Side-chain edits in a nanobody designed against an HNH endonuclease

The target is an HNH endonuclease, or possibly one domain of it: MNKTNRHGLSRSVPADVKREVRQRCGFGCVICGFAFYEYEHFAPDYVDATEHDPKGMTLLCSQCNQKRARGRLSAHSVALANANPKCLERGFASEMFDFHSDPIEIVFAGVTFYNCKHLIVVNERPILSVEPSLGGDSPVMLSGIFCDSVGRETLYITENEWSVDADYWDVDCEGPRITIRSAPRQITLVLRLNSPKGIVIERIDMLFEGVRFIGNKDELKFSFDGIHWRKWIGCSVENCMIGIAISSSHVAANDSIYELEV

The starting nanobody, numbered sequentially along its chain like the target, is: QVQLQESGGGLVQAGGSLRLSCAAAGRTFGNYTIGWFRQAPGKEREFVGTMRWRSGSTYYADSVKGRFIISRDNAKNTVYLQMNSLKPEDTAVYYCAAEYYFARLSGEYDYWGQGTQVTVSS

Every structure described here, and every rise, fall or lack of change in binding, is a computed estimate and not a measurement.

The first mutant, Y100D in CDR3, is a poorer predicted binder than the starting design. Neither can be placed reliably on the target, so contacts cannot explain the difference. The start remains the incumbent, the best design so far.

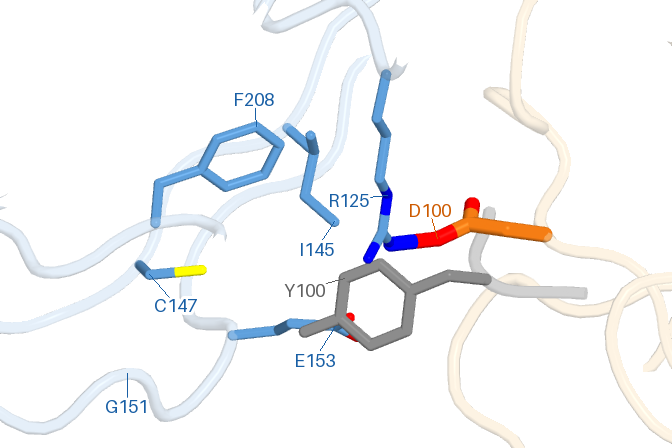
Y100D near target R125, I145, E153 and F208, with the old side chain gray, the new one orange and target residues blue. Throughout, dashed lines are the polar contacts of just the one model drawn; the text goes by what most predictions agree on, which may be fewer bonds.

L105Y, also in CDR3, ranks lower and is set aside. The binding mode is again uncertain, leaving the cost of the larger aromatic side chain unexplained.

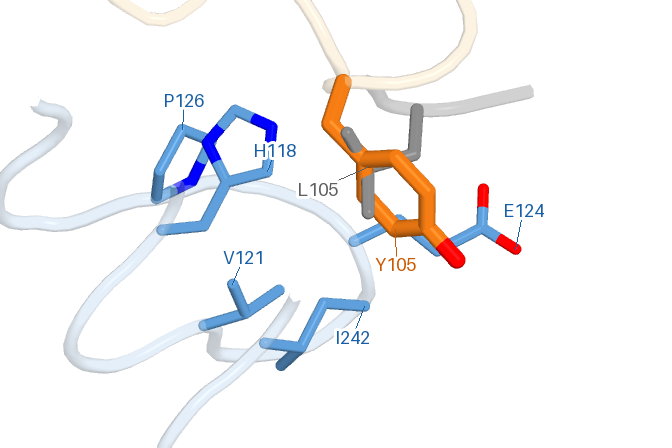
L105Y near target H118, V121, E124 and P126.

With E99D in CDR3, predicted binding is improved. The nanobody now has a well-defined pose, in which D99 forms a salt bridge with target R125. Aspartate keeps the charge on a side chain one methylene shorter, which may position it better against the arginine. This mutant becomes the incumbent.

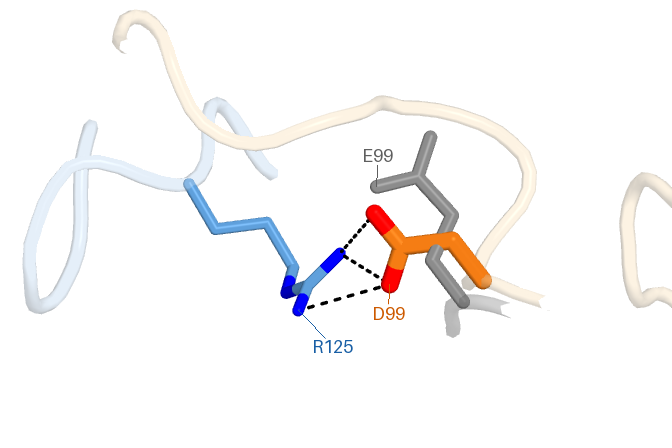
E99D with target R125.

N31D in CDR1 is favored by the calculation and carried forward. Asparagine rests against target Y156; aspartate keeps that contact and adds a hydrogen bond to target T158, plausibly because a carboxylate is the stronger acceptor. Elsewhere, binder Y32 gains a hydrogen bond to target E153 and binder R52 meets T158, while binder R104 leaves target E124.

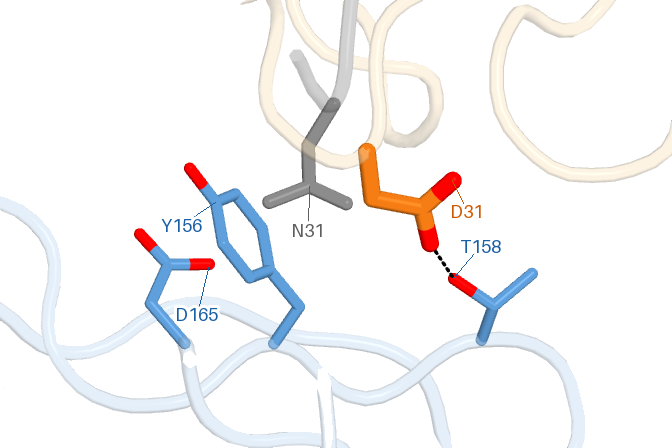
N31D with target Y156, T158 and D165.

For R54I in CDR2, computed binding goes down sharply. The arginine lies against target F92 and Y156, hydrogen-bonds to S163 and pairs with D165. Isoleucine has neither the reach nor the charge for those polar bonds, which probably explains why the mutant has no dependable pose.

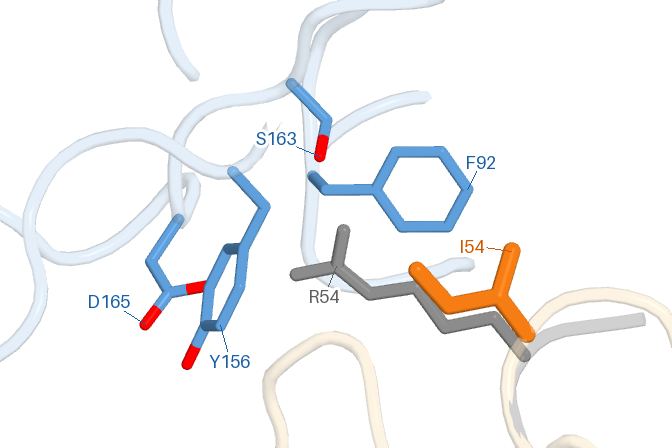
R54I overlaid on the incumbent's pose, with target F92, Y156, S163 and D165.

R104W in CDR3 is strongly disfavored. The arginine hydrogen-bonds to the backbone of target N123, forms a salt bridge with E209 and lies along R125 despite their like charges. Tryptophan removes that repulsion but also the salt bridge, and the pose becomes uncertain. The arginine's attractions seem to outweigh its cost.

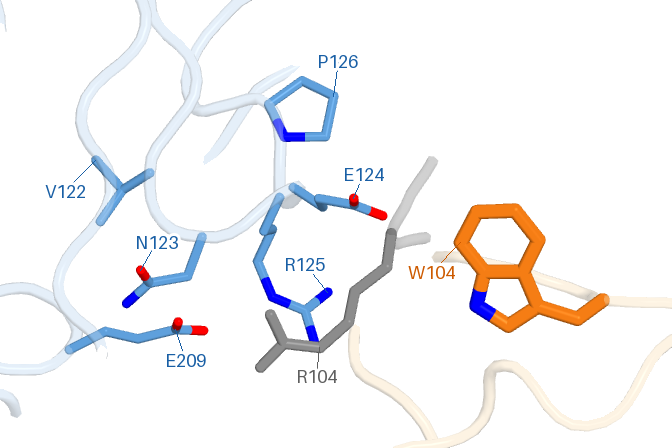
R104W overlaid on the incumbent's pose, with target N123, R125 and E209.

L105D makes a far poorer predicted binder. Leucine nestles against target H118 and P126, and its backbone hydrogen-bonds to that of E124. The mutant cannot be docked with confidence, perhaps because it brings a charge into a nonpolar contact beside an acidic residue.

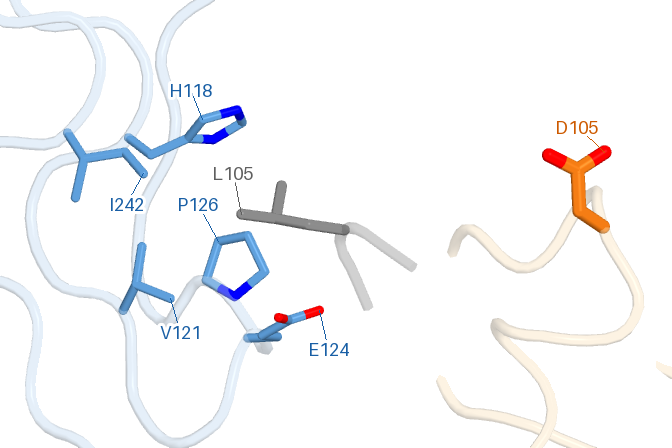
L105D overlaid on the incumbent's pose, with target H118, E124 and P126.

F102Y in CDR3 ranks much lower. The phenylalanine sits among target P126, I127, L128, S129, S143 and G144, with its backbone hydrogen-bonded to R125. Adding just a hydroxyl leaves the pose undefined, suggesting that this pocket has no room or partner for it.

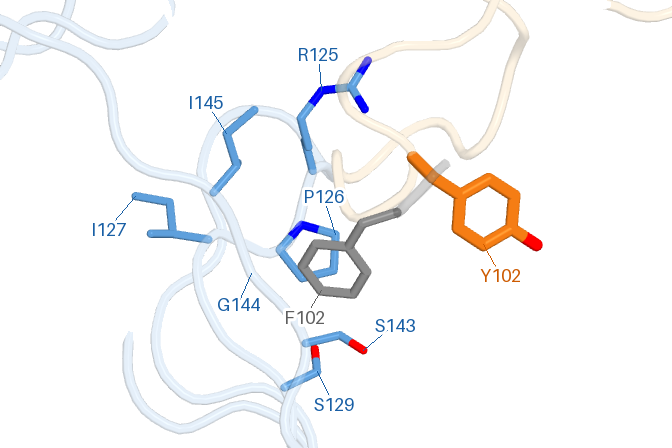
F102Y overlaid on the incumbent's pose, with target P126, I127, S129, S143 and G144.

When Y100D is tried on the present incumbent, predicted binding is greatly reduced. Here the tyrosine can be seen contacting target R125, I145, E153 and F208 and hydrogen-bonding to E153. Aspartate gives up the ring and would bring negative charge near that glutamate; either could explain the loss of a reliable pose.

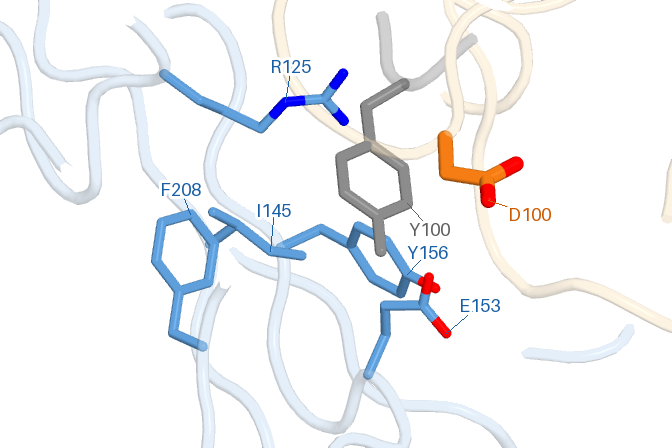
Y100D with target R125, I145, E153, Y156 and F208.

R104Y is heavily disfavored, and its placement is uncertain. Like tryptophan, tyrosine is a neutral aromatic that cannot replace the salt bridge to target E209, and it may also be poorly shaped to reach the N123 backbone.

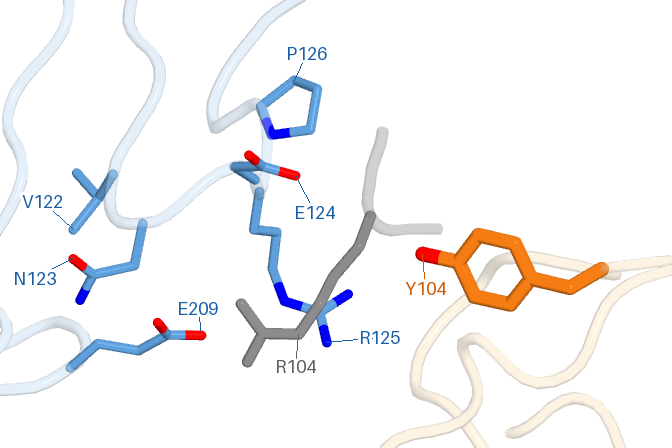
R104Y overlaid on the incumbent's pose, with target N123, R125 and E209.

With D31I, computed binding falls steeply. Aspartate contacts target Y156 and hydrogen-bonds to T158, whereas isoleucine keeps no lasting contact. Binder F29 now meets target E153, T154 and Y156, but binder Y32, R52 and R54 lose their links to E153, T158 and D165, respectively. A small polar residue at 31 appears to help hold CDR1 and CDR2 in register.

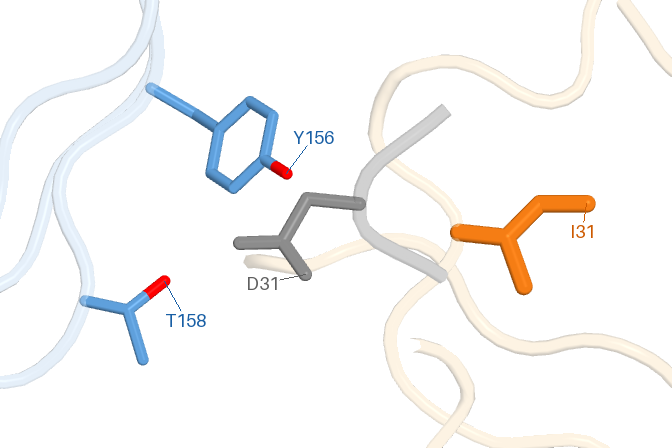
D31I with target Y156 and T158.

The mutant combining Y32L in CDR1 with Y101H and R104K in CDR3 ranks lower. L32 loses the tyrosine's hydrogen bond to target E153, while H101 still touches target T158. K104 stays against target R125 but, although positive, bonds to neither N123 nor E209. The lost bonds are likely causes, but no single edit can be blamed.

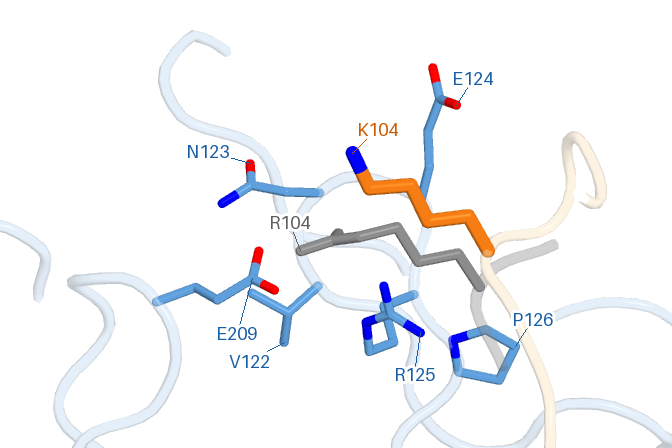
R104K with target N123, R125 and E209.

L105I is a much poorer predicted binder, with no settled pose. Isoleucine is as nonpolar as leucine but branches next to the backbone, which might disturb the fit against target H118 and P126 or the backbone bond to E124. Together with the tyrosine and aspartate results, this suggests that shape matters here.

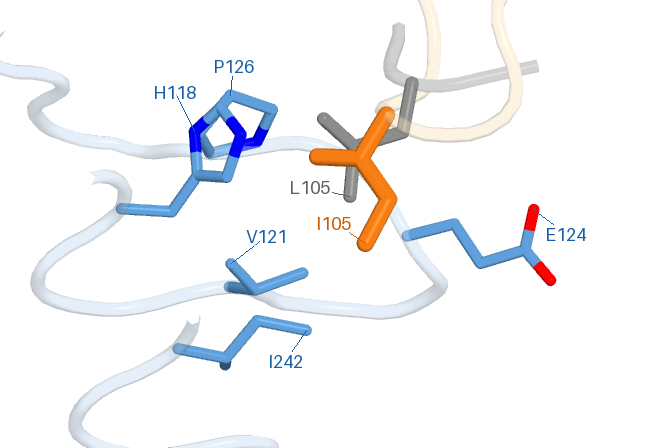
L105I overlaid on the incumbent's pose, with target H118, E124 and P126.

Y32W improves predicted binding and joins the incumbent. The tyrosine's hydrogen bond to target E153 gives way to one between tryptophan and target Y156. The indole retains a hydrogen-bond donor and offers a broader ring, which may suit this aromatic neighbor.

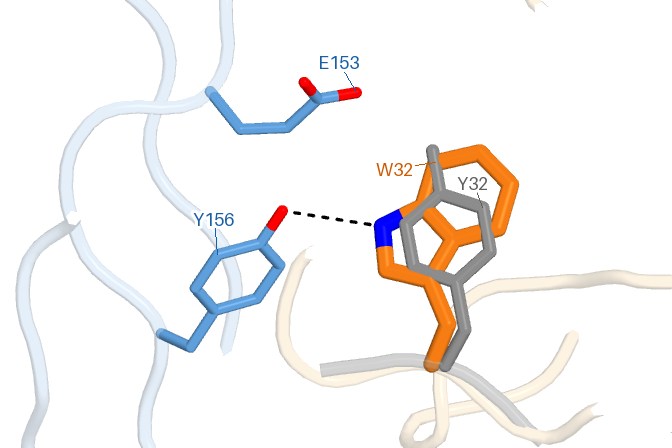
Y32W with target E153 and Y156.

Together, T33V in CDR1, G56D in CDR2 and F102L rank higher, and all three are kept. Positions 33 and 56 make no persistent target contact before or after. L102 retains the backbone bond to target R125 and contacts with P126, L128, S143, G144 and I145, but no longer reaches I127 or S129. Binder R52 gains a salt bridge to target E161, while binder Y101 and R104 meet target E159 and E124, respectively. The pocket appears to accept a smaller nonpolar residue, although the gain cannot be assigned to one edit.

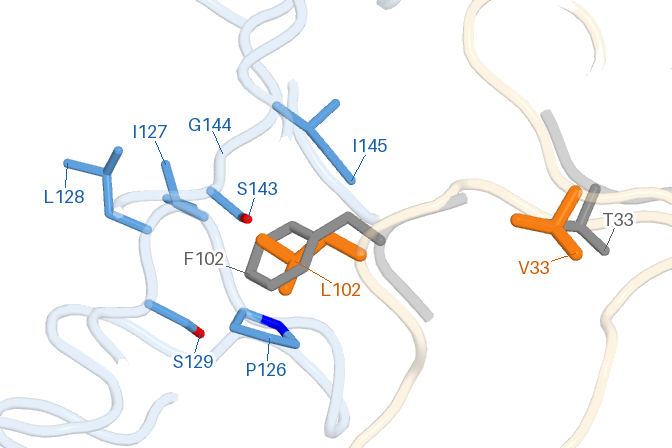
F102L and T33V, with target P126, L128, S143, G144 and I145.

Y100W leaves predicted binding essentially unchanged, so the incumbent stays. Tryptophan preserves the contacts with target R125, I145 and E153, including the hydrogen bond to E153, and trades Y156 for F208. Binder W32 gains a hydrogen bond to E153, and binder L102 exchanges target I145 for S129. Either aromatic donor seems to serve at 100.

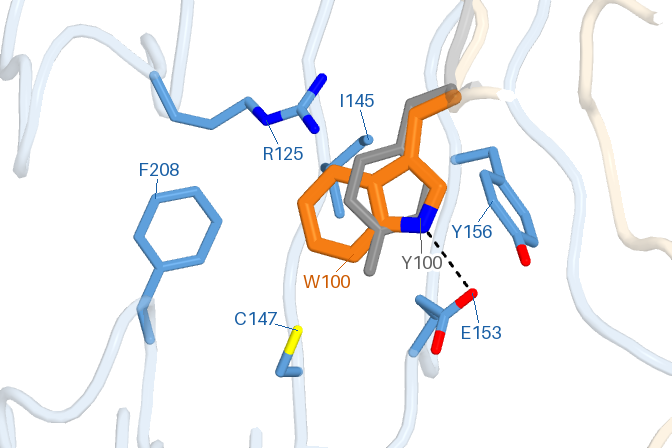
Y100W with target R125, I145, E153, Y156 and F208.

G30V in CDR1 is disfavored. Glycine only grazes target Y156, whereas valine presses against F92, Y156 and D165. Binder R54, however, loses Y156 and its salt bridge to D165, pairing instead with target E161, which binder R52 relinquishes. The added bulk apparently crowds the arginine out of its site.

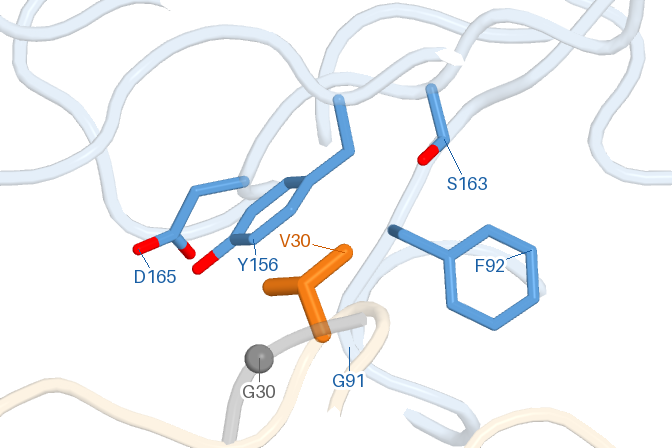
G30V with target F92, Y156, S163 and D165.

The best design carries N31D, Y32W, T33V, G56D, E99D and F102L, has a confidently modelled interface and is a far better predicted binder than the start: QVQLQESGGGLVQAGGSLRLSCAAAGRTFGDWVIGWFRQAPGKEREFVGTMRWRSDSTYYADSVKGRFIISRDNAKNTVYLQMNSLKPEDTAVYYCAADYYLARLSGEYDYWGQGTQVTVSS

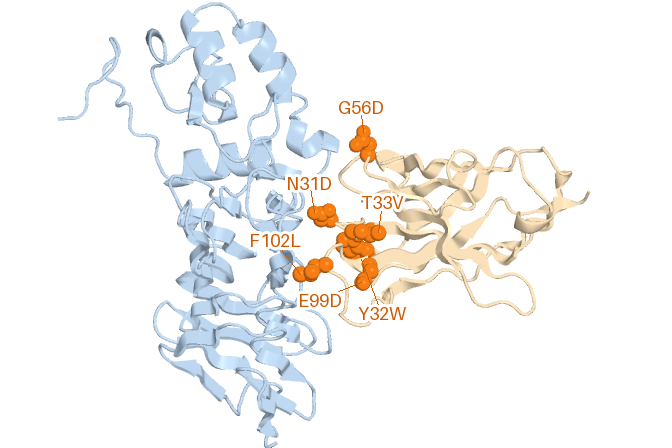
The final complex, with the target pale blue, the binder pale orange and side chains that differ from the start as orange spheres.

Around target R125 and P126, the predictions favor a CDR3 with a short acid at 99 to pair with R125, and an aromatic hydrogen-bond donor at 100 to cover I145 and bond to E153. Position 102 suits leucine or phenylalanine, without a hydroxyl, in the pocket near S143 and G144. Arginine is preferred at 104, bridging the N123 backbone and E209, and leucine at 105, against H118 and P126.

Around target Y156, they favor aspartate at binder position 31 for T158, tryptophan at 32 for Y156 itself, and arginine at 54 for S163 and D165, with glycine at 30 leaving it room. Binder R27, R52 and D110 add modelled salt bridges to target E153, E161 and R125, respectively, but are untested by edits. The calculations argue against acids at 100 or 105, aromatics at 104, tyrosine or isoleucine at 105, isoleucine at 31 or 54, and extra bulk that gains contacts by displacing an existing salt bridge.